A two-helix minibinder against a fungal glutathione transferase

An arginine in a loop of the target, a glutathione transferase from Leotiomyceta, offers both a positive charge and hydrogen bonds to the tail of a 65-residue minibinder. All structures and binding effects described here are computed, and none is measured.

Target sequence: MTMQPIFLWMTGPKQRAGPNPWKVVFLLEELGLPYELKVIDFSKVKSPPLTDLNPNGRVPVIEDPNRDLVLWESGAVLTYLVQEYDKDHVLTYTGGNEVHHLNQWLFFQTSGQGPYYGQAAWFRLLHSERVQSAIERYDNEVRRVLGVLEKALEGKEWLVGDKMTFADMAFVSYNSGVHLFFECQPGDGLKKFPNVEAWHRRMTSRDSWKKVLELQGTIEVNV

Starting binder: MDDDDEDLEERIERLLERFEERFSEYEERFMEELEDGDPEDREILEKWLKAARNWFMEVAFDEAQ

Folding the sequences together gives this model.
Amino acid sequence: MTMQPIFLWMTGPKQRAGPNPWKVVFLLEELGLPYELKVIDFSKVKSPPLTDLNPNGRVPVIEDPNRDLVLWESGAVLTYLVQEYDKDHVLTYTGGNEVHHLNQWLFFQTSGQGPYYGQAAWFRLLHSERVQSAIERYDNEVRRVLGVLEKALEGKEWLVGDKMTFADMAFVSYNSGVHLFFECQPGDGLKKFPNVEAWHRRMTSRDSWKKVLELQGTIEVNV
Amino acid sequence: MDDDDEDLEERIERLLERFEERFSEYEERFMEELEDGDPEDREILEKWLKAARNWFMEVAFDEAQ
Repeated sequence: MTMQPIFLWMTGPKQRAGPNPWKVVFLLEELGLPYELKVIDFSKVKSPPLTDLNPNGRVPVIEDPNRDLVLWESGAVLTYLVQEYDKDHVLTYTGGNEVHHLNQWLFFQTSGQGPYYGQAAWFRLLHSERVQSAIERYDNEVRRVLGVLEKALEGKEWLVGDKMTFADMAFVSYNSGVHLFFECQPGDGLKKFPNVEAWHRRMTSRDSWKKVLELQGTIEVNV
Repeated sequence: MDDDDEDLEERIERLLERFEERFSEYEERFMEELEDGDPEDREILEKWLKAARNWFMEVAFDEAQ
């Protein structure tokens, strides 16, 4: 009768997990679900055991022994956890236009925010050449995405309805350092996007996110 | 070097070296403050740069998967 922990696969050592597994930790903590982290070395993500669970060779992946389920894609994982475990619908809507707007924002996060913030970081920091036009293109896309969020939050505390949902939470890990694309001075924050800044602070002030920050600083490879 | 000669660990080390080189360019703007700044201002700057490094590392290496 005791719920078994959900296993969450991510990569290590510290700072190598990427932003997507932290979306899942944030939600697991908000839901009060038992979980265990399976931390593999980043260099092994394209090999068994991870590729036996996810042919795309990326994290996060969950194993939920309570449902005999293996699932990957962070958006699908968030949706699953809320559907199966958010019984009182504290972090979701299940009907009306709200459920469709939740899906709209989740897909925007997974197709518009994550991949393009990733390209911005790649061309600035990892690409073998300095391709200035690519750097500028993706920095501008980061600003455009922030602009979409800023407009959507005008006069609102949350993206959908009147409460935090998993759709809001999905943006947090990618926005946690986004001010750095603007070459800001220490302390400047997201001054150009005050609605985004206030929204981000509402979420990052929660105990669940403070737990994410603690884990980010302490995870070690254990598989 | 072609793909058959490079293992994932060597690729990751090269990416880390490039990350460090390019991130250090951001840090150069603050070198005087990091070395000689007042203790309180230096602590704030160090925390900000550490958070920035951690976030860029997370996002950039997610693309390397």

That arginine, target Arg58, pairs with binder Asp62 near the end of helix 2. Earlier in that helix, binder Trp55 and Phe56 lie against the target stretch from Ser173 to Phe181. Helix 1 runs past target Phe42, Leu125, Leu126 and Arg130. Each mutant is made from the best design so far, called the parent, and compared with it.

1. Computed against the parent, arginine 22 to histidine, arginine 29 to asparagine and glutamine 65 to histidine are together strongly negative for binding. In the parent, Arg22 hydrogen-bonds to the backbone of target His127, Arg29 grazes target Glu183, and the terminal Gln65 bonds to target Arg58 and Val59. The mutant cannot be placed reliably, so its contacts offer no explanation.

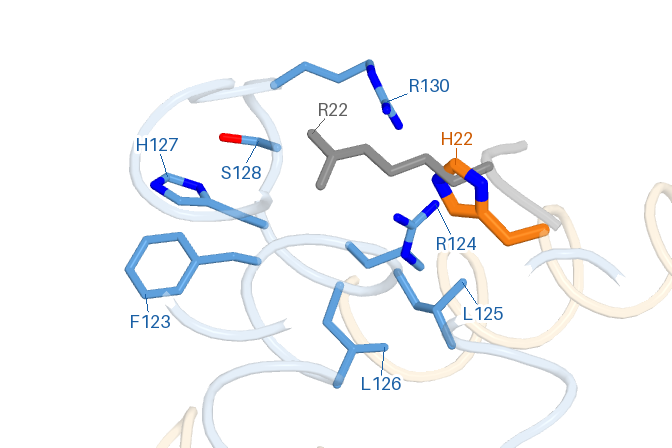
Arginine 22 to histidine near target Leu125, His127 and Arg130, with the old side chain gray, the new one orange and target residues blue. Here and below, any dashes link polar atoms that lie close in one sampled model; the discussion ignores those that don't recur across predictions.

2. Tryptophan 48 to arginine and glutamate 63 to alanine: predicted binding holds steady, and the parent stays. In helix 2, Trp48 covers target His179, Leu180, Cys184 and Pro186, whereas arginine reaches only Pro186. Ala63 keeps target Gly118 but leaves Trp122. Binder Tyr26 takes up packing against His179 and Leu180, which may compensate.

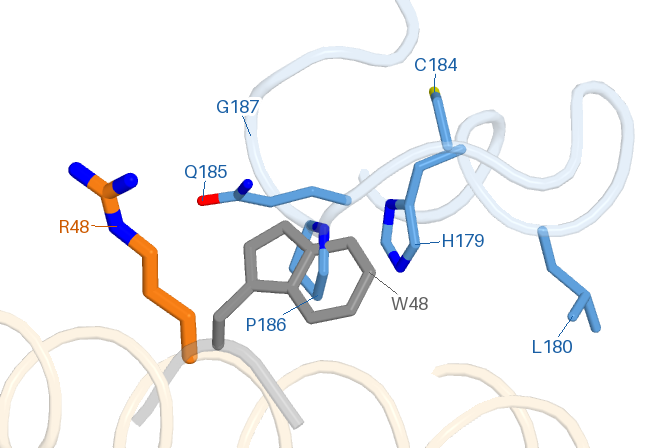
Tryptophan 48 to arginine beside target His179, Leu180, Cys184 and Pro186.

3. The mutant with arginine 18 to alanine and arginine 22 to tyrosine is expected to lose much affinity. Both helix 1 arginines hydrogen-bond to the target backbone, at Leu126 and His127 respectively. Those bonds disappear, as does the salt bridge from binder Glu25 to target Arg130. A new bond from Tyr22 to target Arg124 is apparently a poor substitute.

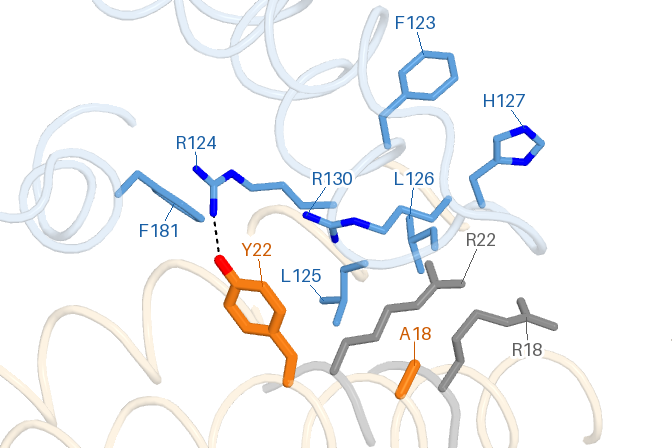
Arginine 22 to tyrosine and arginine 18 to alanine near target Arg124, Leu126 and His127.

4. Arginine 29 to tyrosine with alanine 64 to valine computes as flat for binding, and neither is kept. Position 29 goes from a marginal contact to no lasting one, while valine rests on target Phe42 as alanine does. The mutated side chains seem to change little at the interface.

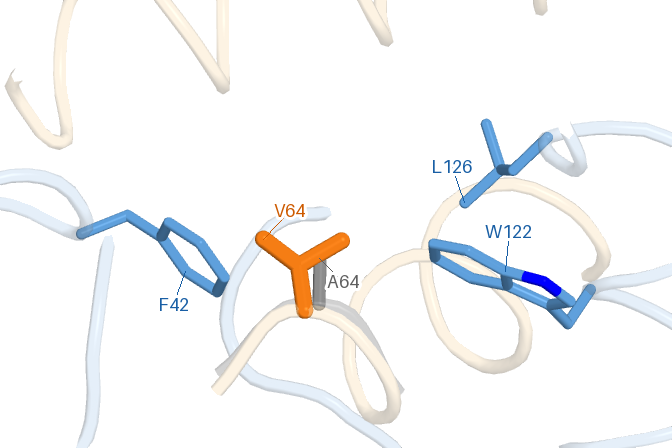
Alanine 64 to valine with target Phe42, Trp122 and Leu126.

5. Tryptophan 48 to asparagine, alanine 60 to valine and glutamate 63 to tryptophan: modelled binding deteriorates versus the parent. Asn48 retains only target Pro186, Val60 loses target Ala121, and Trp63 leaves target Trp122 for Pro115 and Gln119. Since mutant 2 tolerates losing Trp48, added bulk at 60 or 63 is a plausible cause.

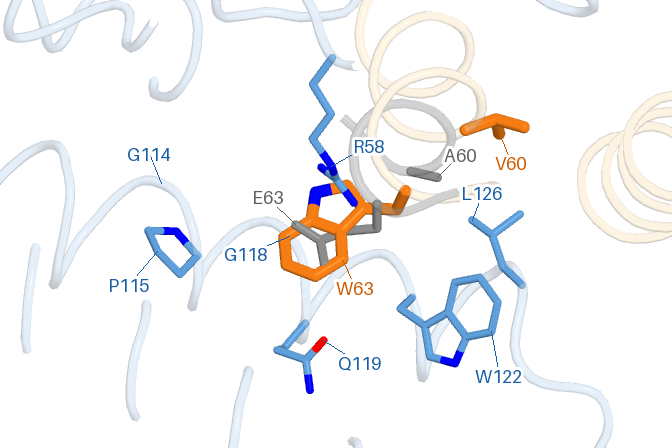
Glutamate 63 to tryptophan and alanine 60 to valine near target Pro115, Gly118, Gln119 and Leu126.

6. The mutant with asparagine 54 to lysine, glutamate 58 to glycine and glutamate 63 to alanine is predicted to match the affinity of the parent, which stays. Glycine gives up the hydrogen bonds of Glu58 to the backbone of target Ala17 and Gly18. Position 54 exchanges target Gln15 for Arg16 and Gln216, perhaps offsetting that loss.

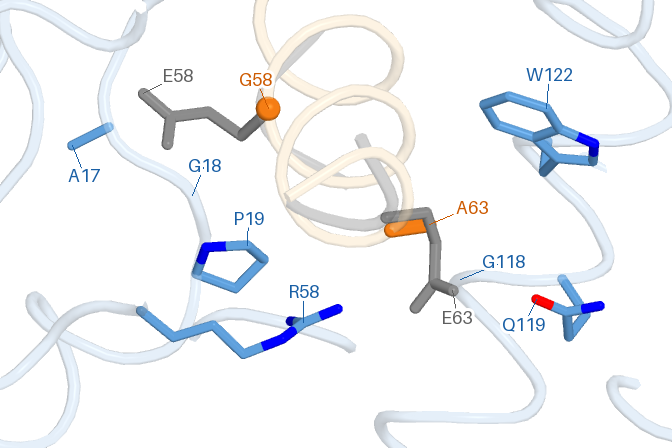
Glutamate 58 to glycine and glutamate 63 to alanine near target Ala17, Gly18 and Gly118.

7. Methionine 57 to serine, alanine 60 to tyrosine and phenylalanine 61 to isoleucine compute as strongly negative for binding. In the parent, Met57 lies on target Gln15, Ala60 on target Ala121 and Leu126, and Phe61 on target Phe42 and Leu126. Crowding at 60 and thinner packing on either side could both matter, but no trustworthy model of the bound mutant emerges to show this.

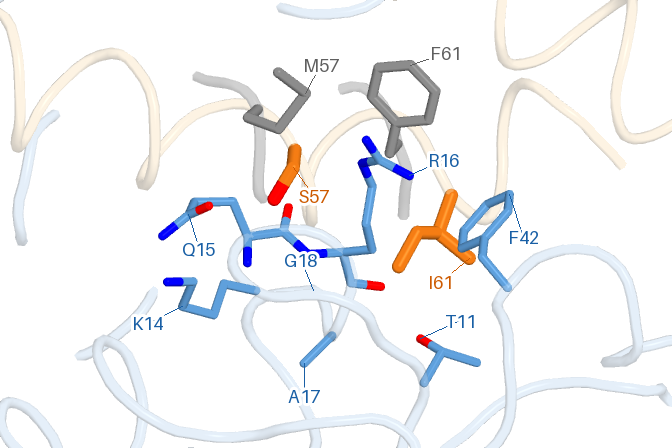
Methionine 57 to serine and phenylalanine 61 to isoleucine, overlaid on the parent's pose, near target Gln15, Arg16 and Phe42.

8. Leucine 15 to valine and phenylalanine 56 to leucine: predicted binding deteriorates sharply. On helix 1, the shorter Val15 scarcely reaches target Leu126. On helix 2, Leu56 keeps target Leu125 and Leu180 but loses Phe181. Both replacements remain hydrophobic, which suggests that this nonpolar surface also demands sufficient size.

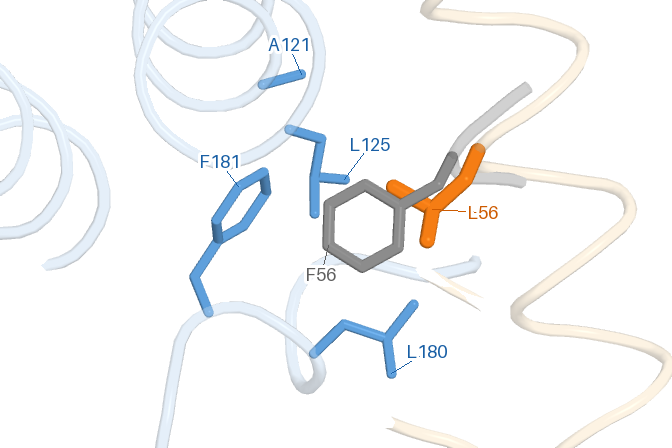
Phenylalanine 56 to leucine among target Ala121, Leu125, Leu180 and Phe181.

9. The mutant with tryptophan 55 to leucine and glutamate 63 to arginine is expected to lose a great deal of affinity. Trp55 hydrogen-bonds to the backbone of target Ser173 and Tyr174 and packs broadly, as far as Phe181, while leucine touches only Ser176. Arg63 preserves the packing on target Gly118 and Trp122, so the missing indole is the likelier cause, although the charge reversal may contribute.

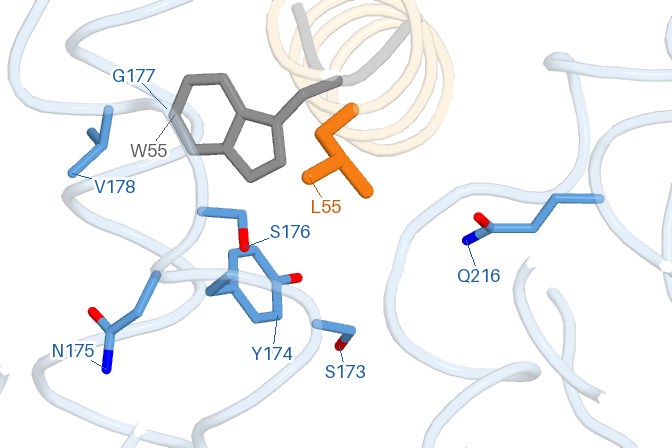
Tryptophan 55 to leucine beside target Ser173, Tyr174 and Ser176.

10. Computed against the parent, tryptophan 55 to threonine, alanine 60 to phenylalanine and glutamate 63 to histidine are strongly negative for binding. Thr55 bonds to the backbone of target Ser176 but loses Gly177, Val178 and Phe181. Phe60 loses target Ala121, and His63 gains a bond to target Gln119. The new polar contacts seem unable to replace the lost packing.

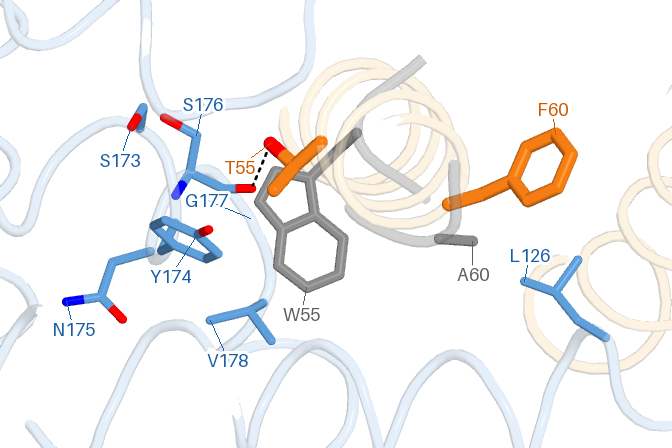
Tryptophan 55 to threonine and alanine 60 to phenylalanine near target Leu126, Tyr174 and Ser176.

11. Aspartate 62 to glutamate and glutamate 63 to alanine: predicted binding improves, and this mutant becomes the parent. Longer by a methylene, Glu62 keeps the salt bridge to target Arg58 and the bond to Tyr174 while also bonding to Asn20. Ala63 leaves target Trp122, which binder Ala64 now touches. Ala63 also occurs in the neutral mutants 2 and 6, hinting at a role for Glu62, but neither mutation is tested alone.

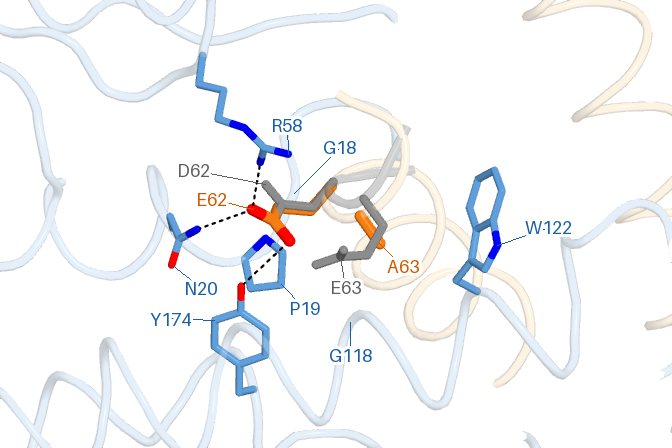
Aspartate 62 to glutamate and glutamate 63 to alanine with target Asn20, Arg58, Gly118 and Tyr174.

12. The mutant with isoleucine 12 to threonine, phenylalanine 30 to arginine and tryptophan 48 to lysine is predicted to gain affinity, and all three are carried forward. Where Phe30 on helix 1 merely touches target Pro186, arginine forms a salt bridge with Glu183 and hydrogen bonds along that loop. Thr12 trades target Ser43 for Gln15, and Lys48 keeps only target Pro186. Binder Arg29 and Glu21 also pair with target Glu183 and Arg130 respectively, so better charge matching may underlie the joint gain.

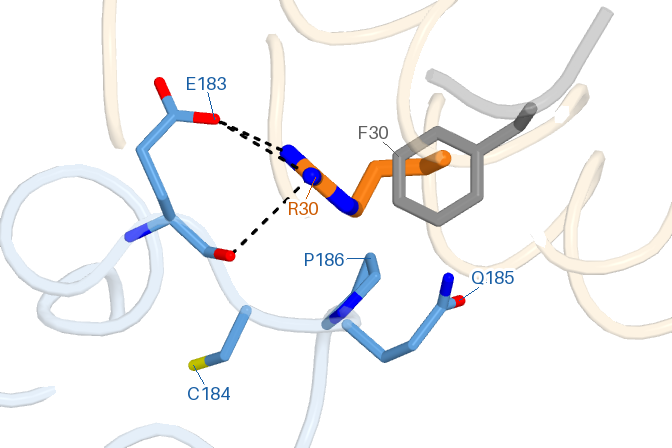
Phenylalanine 30 to arginine beside target Glu183, Cys184, Gln185 and Pro186.

13. Leucine 8 to arginine, glutamate 21 to histidine and glutamate 58 to lysine compute as negative for binding. In this parent, Glu58 pairs with target Arg16 and hydrogen-bonds to Ala17, Gly18, Trp22 and Gln216, whereas lysine bonds to Gln15. His21 loses the bridge to target Arg130, and Arg8 lies against target Lys46 while bonding to Ser47. Making the binder more positive probably suits these basic neighbors poorly.

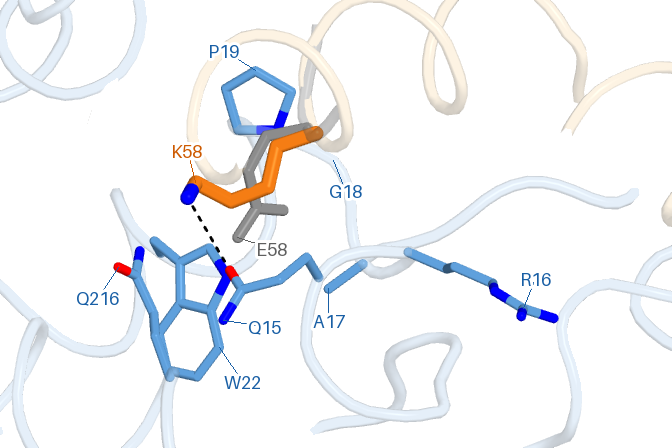
Glutamate 58 to lysine near target Gln15, Arg16, Trp22 and Gln216.

14. Arginine 30 to glutamine and phenylalanine 56 to methionine: modelled binding deteriorates versus the parent. Neutral Gln30 bonds to the backbone of target Gln185 but forfeits the salt bridge with Glu183. Met56 still packs widely, exchanging target His179 for Leu125 and Phe181. The cost may lie in the lost charge, the lost rigid ring, or both.

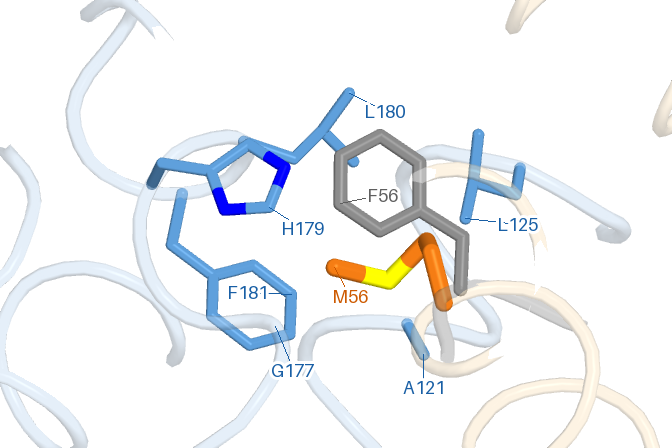
Phenylalanine 56 to methionine among target Leu125, His179, Leu180 and Phe181.

15. The mutant with phenylalanine 56 to tyrosine and glutamate 62 to alanine is expected to keep the parent's affinity, and it is not adopted. Tyr56 retains an aromatic ring and adds hydrogen bonds to the backbone of target Gly177, His179 and Leu180. Ala62 keeps only its backbone bond to target Arg58. A gain may cancel a loss, or the acid at 62 may matter less than its contacts suggest.

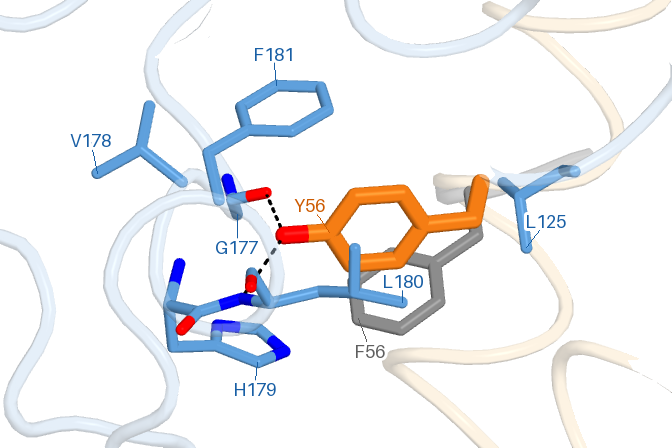
Phenylalanine 56 to tyrosine beside target Gly177, His179 and Leu180.

16. Computed against the parent, arginine 22 to glutamate with tryptophan 55 to threonine is strongly negative for binding. Glu22 turns a like-charge approach to target Arg130 into a salt bridge but loses the bond to the His127 backbone. Trp55 here lies among target Trp22, Ser173, Ser176, Trp209 and Gln216, of which threonine reaches only Ser176. These losses appear to outweigh the new charge pair.

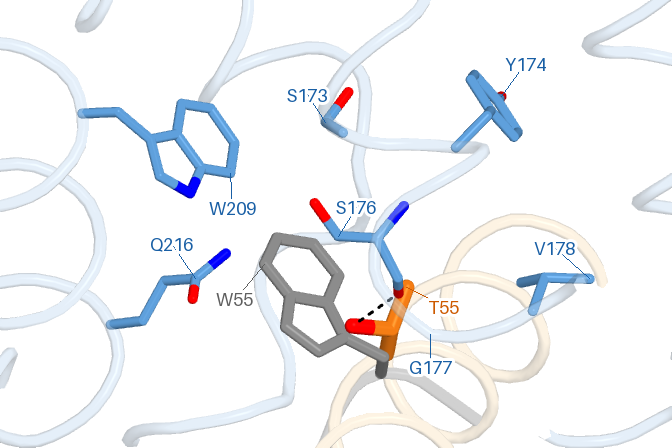
Tryptophan 55 to threonine near target Ser173, Ser176, Trp209 and Gln216.

The best design is mutant 12, which is predicted to bind far better than the start and has a confidently modelled interface. It carries Thr12, Arg30, Lys48, Glu62 and Ala63.

Final binder: MDDDDEDLEERTERLLERFEERFSEYEERRMEELEDGDPEDREILEKKLKAARNWFMEVAFEAAQ

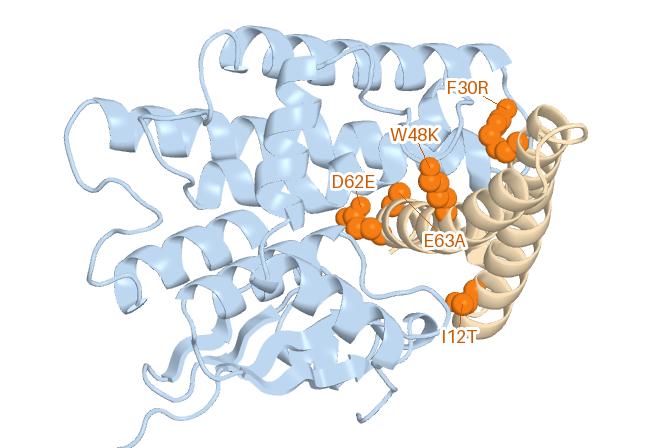
The final complex, with the target pale blue, the binder pale orange and side chains that differ from the start as orange spheres.

Because every mutant combines mutations, the preferences of single positions are inferences. The predictions favor a core of large hydrophobic binder residues: tryptophan at 55, phenylalanine or tyrosine at 56, and leucine at 15 and phenylalanine at 61 against target Leu126. Around this core they favor arginines at 18 and 22 to hold the target backbone, arginine at 30 facing target Glu183, and glutamate at 21 facing target Arg130. Glutamates at 58 and 62 suit target Arg16 and Arg58, although each can be removed alongside other mutations without a net predicted cost. Alanine suffices at 63, and 48 accepts lysine or arginine. The changes to avoid, on these predictions, are shrinking 15 or 55, removing the ring at 56, enlarging Ala60, replacing Arg22, and adding positive charge beside target Arg16.